# Mutating a minibinder against a DUF1330 protein

The target was a DUF1330 domain-containing protein from Campylobacterales.

Target sequence: MTTYVIGQICITDPVKWTEYKSKVQCTLEPYGGRVLLRGKHIDSFVGTIEYPDIVVIEFDSHENATHWFNSDEYQSIIAIRDKGAKITLHLFQ

Starting binder: HLSLKEKLEKMKILLEKVKELVEEVEYVEKHHHDKEERERIIKKLINLLEEMRDLFNEIQKESDDEELKKEAEEVLNKMFEDLDKVIV

All structures and binding effects described here were computed rather than measured.

## 1. R53H and F80L

Binder R53, in helix 2, formed a salt bridge with target D13 and rested against V15. Binder F80, in helix 3, covered target P14 and V15. The pair of mutations was predicted to enhance affinity, and this variant became the best design so far.

H53 gave up the salt bridge, but both new residues kept the nonpolar contacts. Binder L76 reached target V15, L83 met target T18, and I87 gained a backbone hydrogen bond to target K21. Meanwhile, binder K35 and I46 lost target E29 and T18, respectively. The smaller side chains may have let helix 3 settle closer, though neither mutation could be credited alone.

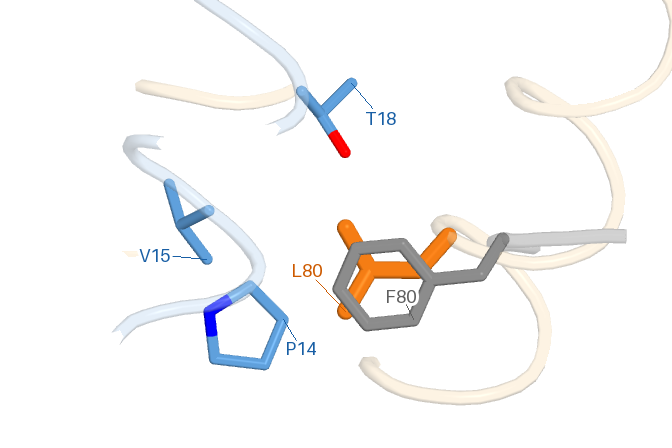
F80L beside target P14, V15 and T18, with the old side chain in gray, the new one in orange and target residues in blue. Here and below, any dashes link polar atoms that lie close in one sampled model; the text goes by what most predictions agree on, which may be fewer bonds.

## 2. I42V

Binder I42, in helix 2, only grazed target S22. The I42V variant came out as roughly affinity-preserving in the prediction and was not kept. Valine made the same marginal contact, so the missing methyl group had probably contributed little.

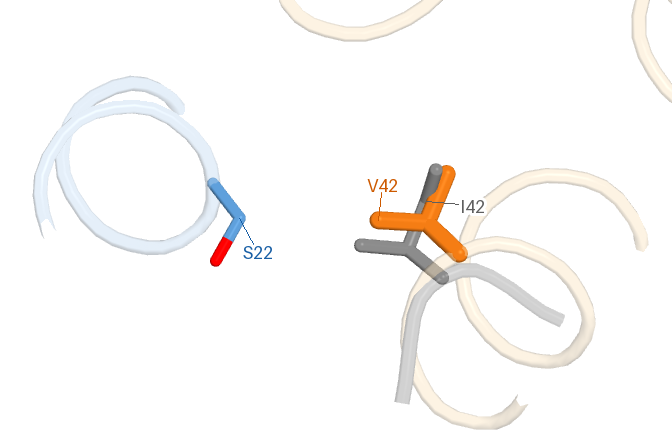
I42V next to target S22.

## 3. E39R and L49E

Both mutations were in helix 2, where E39 had no lasting contact with the target and L49 lay against target V15 and T18. Together they weakened predicted affinity and were dropped.

R39 found no steady partner either. E49 hydrogen-bonded to target T18 but lost V15, and the binder shifted, with H53 moving from target V15 to P14. A carboxylate was probably a poor neighbor for the nonpolar valine, although E39R could not be ruled out as a cause.

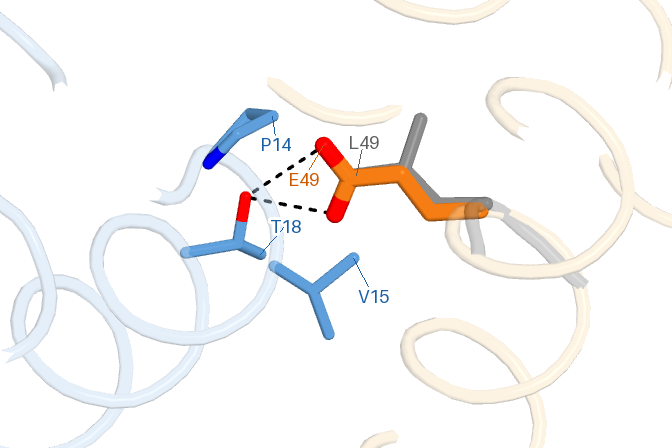
L49E with target P14, V15 and T18, the old binder superimposed on the new pose.

## 4. I87Y

I87, in the binder's C-terminal loop, sat against target K21 and S22 and made a backbone hydrogen bond to K21. The computed call on I87Y was far worse binding, so isoleucine stayed.

Tyrosine still touched both residues, and binder L80 picked up target T18, but the hydrogen bond disappeared. The bulky ring may have displaced the loop backbone, which is one way a side-chain mutation can break a main-chain interaction.

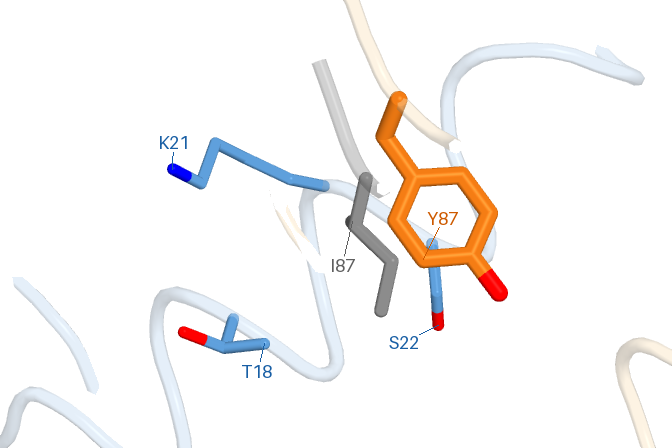
I87Y near target T18, K21 and S22.

## 5. I46L

Binder I46, in helix 2, leaned on target E19 and S22. The modeled complex suggested that I46L loosened binding relative to the best design so far, and it was set aside.

Leucine touched target T18 and E19 instead, while binder L76 and L80 both came off target V15. The two side chains are isomers, so shape was the likely issue: moving the branch point may have altered how both helices sat on the target.

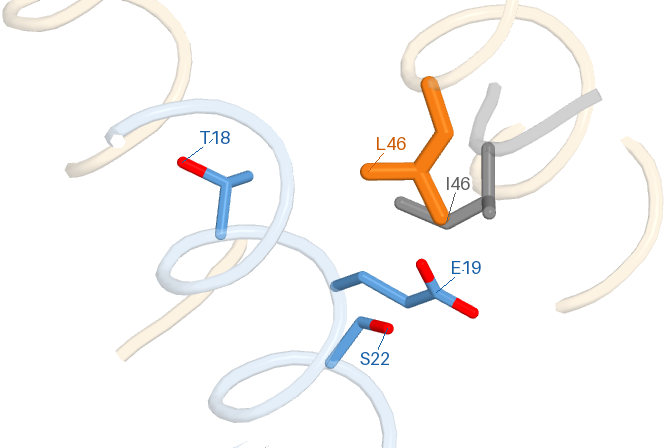
I46L among target T18, E19 and S22.

## 6. L83H and V88W

Binder L83, in helix 3, contacted target T18, while the terminal V88 only skimmed target K21, V35 and R38. The prediction for this pair was reduced affinity, and neither mutation was kept.

H83 still met T18, and W88 lay against target V35 and L37 with a backbone hydrogen bond to R38. A polar histidine in place of leucine may have cost more than these contacts returned, or tryptophan may have been awkward to accommodate. The variant did not separate the two.

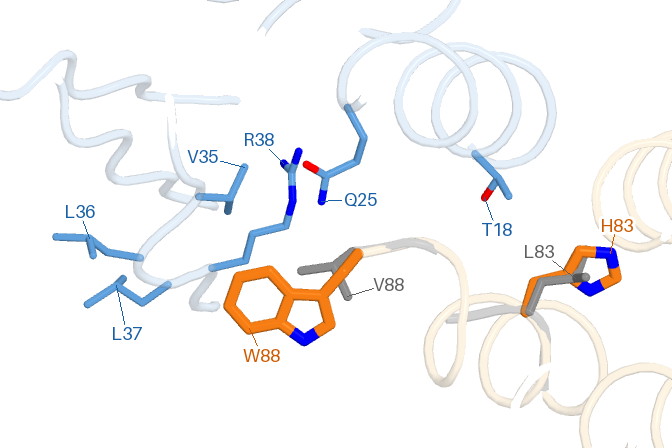
V88W and L83H with target residues including T18, V35, L37 and R38.

## 7. L49A and V88Q

Binder L49 spanned target V15 and T18 from helix 2, and V88 had only its faint contacts at the end of the chain. This variant was predicted to be affinity-enhancing and became the best design so far.

A49 touched only V15, and Q88 made a backbone hydrogen bond to target R38. Binder I46 and I87 both gained target T18, and E50 formed a salt bridge with target K16. In exchange, I46 left target S22, and L76 and L80 left V15. Alanine plausibly made room for helix 2 to reseat, but the anchored terminus could also have helped.

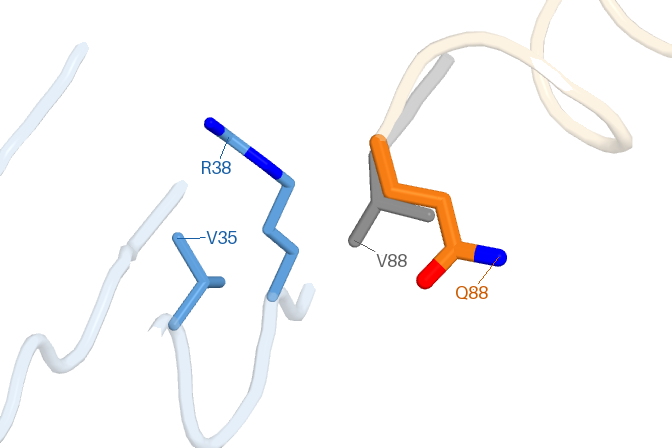
V88Q beside target V35 and R38.

## 8. L80F

Binder L80 now touched only target P14, and this mutation restored the starting phenylalanine. It left predicted affinity about where it was, so leucine stayed.

F80 covered both P14 and V15, while binder E50 lost its salt bridge to target K16 and L83 lost target T18. The gains and losses may have canceled. This hinted that R53H mattered more in the first variant, although the surrounding sequence had since changed.

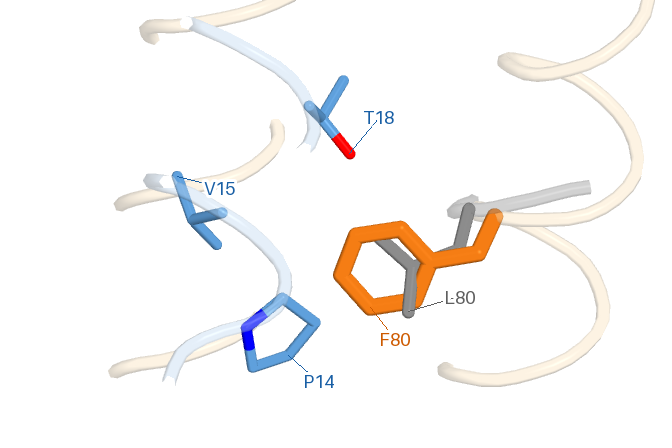
L80F with target P14, V15 and T18.

## 9. Q88N

The binder's terminal Q88 held target R38 through a backbone hydrogen bond. For Q88N, the computed call was no real difference in binding, and glutamine was retained.

The shorter asparagine only brushed target K21 and R38. Since the hydrogen bond vanished without a clear penalty, it was probably not a major anchor.

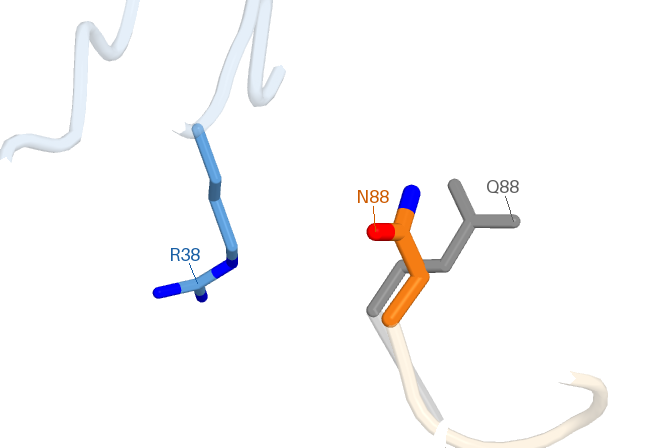
Q88N near target R38.

## 10. M79F and L80Y

In helix 3, binder M79 had a glancing contact with target V15, and L80 rested on target P14. Modeling suggested that the two mutations loosened binding compared with the best design so far, and they were discarded.

F79 made no stable target contact, and Y80 hardly reached P14 or T18. Binder A49 also lost V15, and E50 lost its salt bridge to target K16. Phenylalanine had been tolerated at position 80, so a ring there was an unlikely cause by itself. The tyrosine hydroxyl or the added bulk at 79 seemed more plausible.

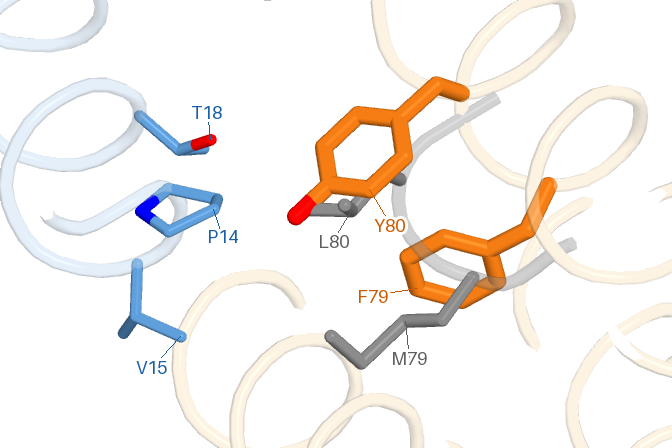
L80Y and M79F near target P14, V15 and T18.

## 11. E50Y

Binder E50, in helix 2, formed a salt bridge with target K16 but also sat close to the like-charged target E19. E50Y was predicted to enhance affinity and was carried forward in the best design so far.

Tyrosine lay across target V15, K16 and E19 and hydrogen-bonded to E19. It likely removed the charge repulsion while offering a broad ring to the valine and to the aliphatic parts of the two charged side chains. That apparently outweighed the lost salt bridge.

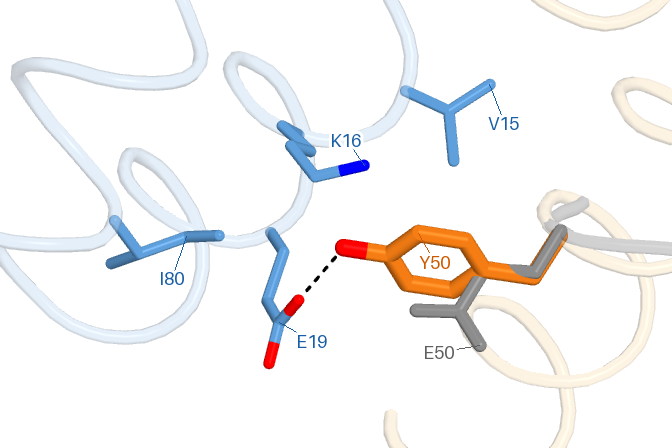
E50Y with target V15, K16, E19 and I80.

## 12. A49I

Binder A49 presented its methyl group to target V15. The A49I variant was computed to be affinity-lowering, so alanine stayed.

Isoleucine still touched V15, and binder I46 and Q88 gained contacts with target S22 and V35, respectively. However, binder Y50 lost target K16, and I87 lost target T18. This single mutation supported the idea that a small residue at 49 let its neighbors seat well.

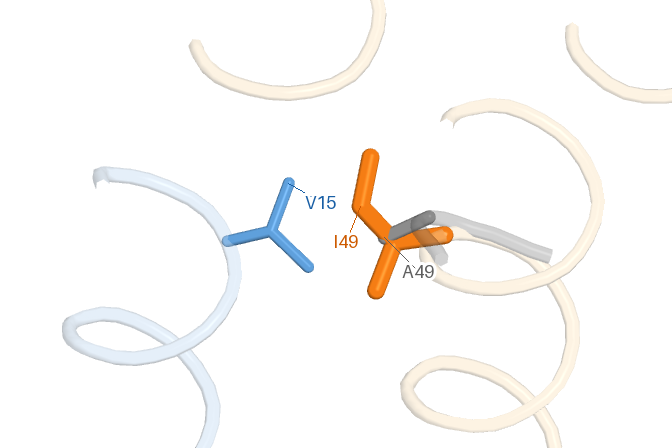
A49I against target V15.

## 13. I46K and Y50W

In helix 2, binder I46 contacted target T18 and E19, while Y50 covered target V15, K16 and E19 and hydrogen-bonded to the last. Mutating both greatly weakened predicted affinity, and the variant was rejected.

No reliable binding pose emerged, so there were no new contacts to interpret. Lysine put a charge at a packing position, and tryptophan enlarged the ring while removing the hydroxyl. Either could have been responsible.

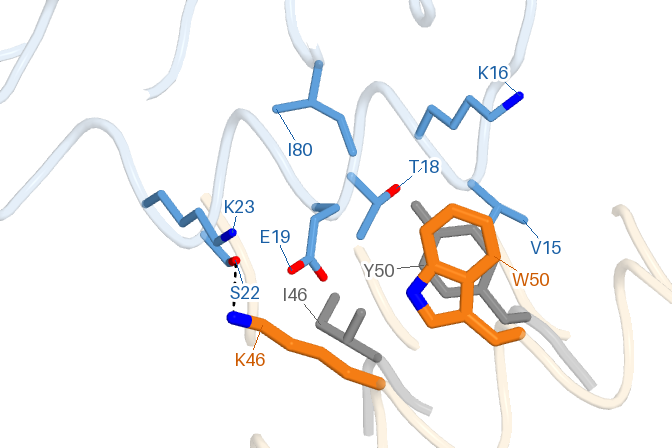
Y50W and I46K with target residues including V15, K16, T18, E19 and S22.

## 14. K5R and L55A

Neither binder K5, in helix 1, nor L55, in helix 2, had a persistent contact with the target. The call here was essentially unchanged predicted binding, and the mutations were not adopted. R5 and A55 stayed out of the interface too, which probably explained the result.

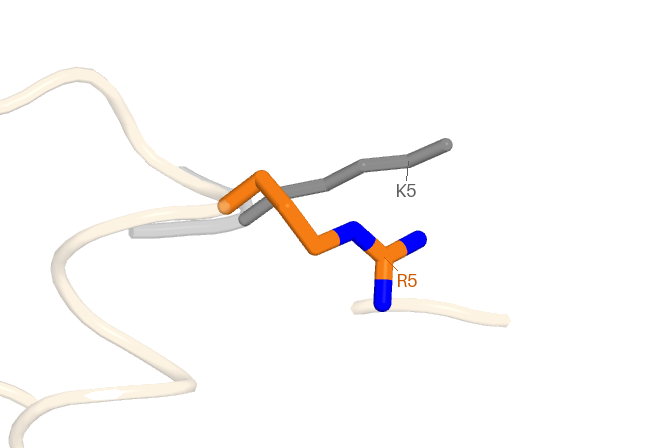
K5R, with no target residue close enough to be drawn.

## 15. Y50M

This mutation replaced only binder Y50, the ring that lay over target V15, K16 and E19. The modeled complex pointed to much looser binding than in the best design so far, and tyrosine was retained.

Methionine scarcely reached V15 and E19, and the hydrogen bond to E19 was gone. Binder A49 also lost V15, though I46 gained target S22. A flexible hydrophobic chain apparently could not stand in for the ring and hydroxyl, suggesting that E50Y had done more than remove a charge.

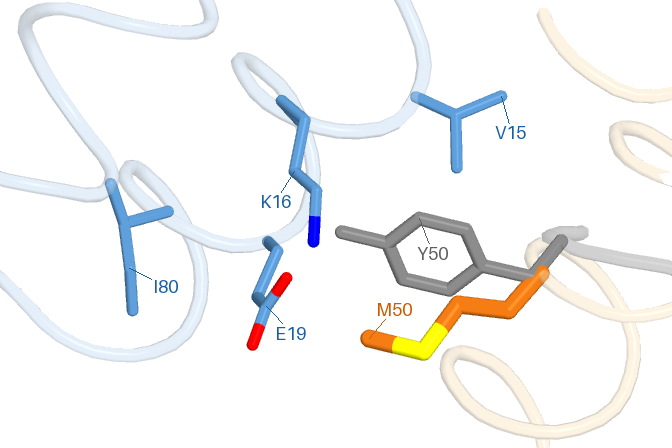
Y50M with target V15, K16, E19 and I80.

## 16. A49I and H53Y

Binder A49 and H53, a turn apart on helix 2, both touched target V15. The prediction for the double mutation was sharply reduced affinity, and it was not kept.

Both new residues still met V15, but binder Y50 lost target K16 and I87 lost target T18, as with A49I alone. The larger drop suggested an added penalty from H53Y in this background, perhaps crowding, though the contacts did not explain it.

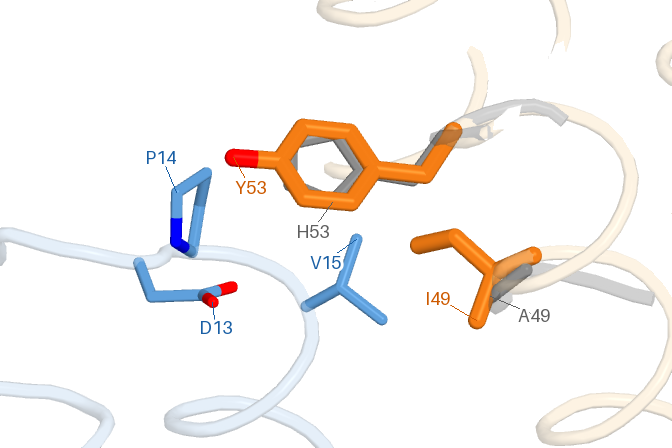
H53Y and A49I beside target D13, P14 and V15.

## 17. A49R and Y50A

Binder A49 sat against target V15, next to Y50 and its contacts with target V15, K16 and E19. This variant was predicted to be strongly affinity-lowering, leaving the best design so far unchanged.

The binder could not be placed on the target with confidence. A long, charged residue at 49 and loss of the ring at 50 were both plausible causes, given the earlier single mutations, but their shares remained unknown.

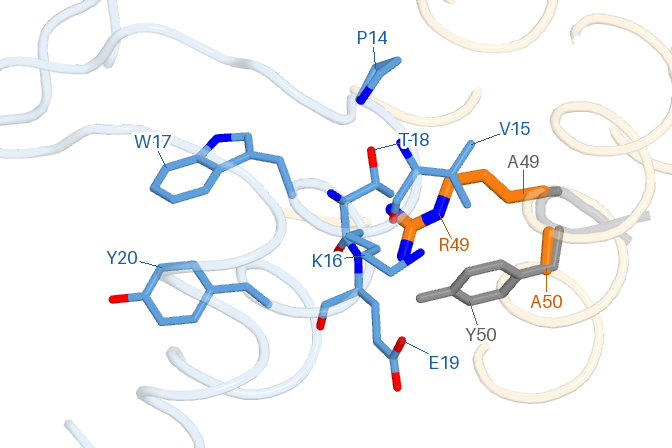
Y50A and A49R near target residues P14 through Y20, the variant superimposed on the earlier design's pose.

## The final design and what the target wants

The best design overall came from variant 11 and carried L49A, E50Y, R53H, F80L and V88Q. Its predicted binding was far better than that of the starting binder, and its interface was modeled with confidence.

Final binder: HLSLKEKLEKMKILLEKVKELVEEVEYVEKHHHDKEERERIIKKLINLAYEMHDLFNEIQKESDDEELKKEAEEVLNKMLEDLDKVIQ

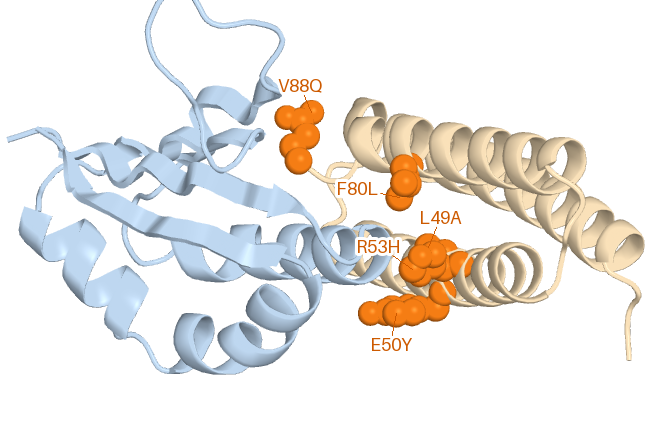
The whole final complex, with the target in pale blue, the binder in pale orange and side chains that differ from the start as orange spheres.

The predictions favored a binder that fitted closely around the target's helical stretch from P14 to S22. On binder helix 2, the clearest preference was tyrosine at 50, with a ring to cover target V15, K16 and E19 and a hydroxyl suited to E19. Beside it, they favored a small alanine at 49 facing target V15 and a beta-branched isoleucine at 46 against target T18 and E19. Histidine suited position 53, although that position was never mutated alone.

On helix 3, leucine and phenylalanine served about equally at binder position 80, over target P14. Leucine at 83 met target T18, and isoleucine at 87 was strongly preferred to tyrosine against target T18, K21 and S22. Position 88 accepted either glutamine or asparagine. Binder K35 and D84 formed salt bridges with target E29 and K21, respectively, in the final model, but their importance went untested.

The predictions argued against removing the tyrosine at 50, enlarging 49, changing the branching at 46 or placing a bulky ring at 87. Charges at 46 or 49, histidine at 83 and tyrosine at 53 or 80 also looked unfavorable, though that evidence came only from paired mutations. Extra contacts did not reliably improve predicted binding, and two salt bridges were given up in variants that improved it, so the better guide appeared to be how well each side chain fitted the target helix.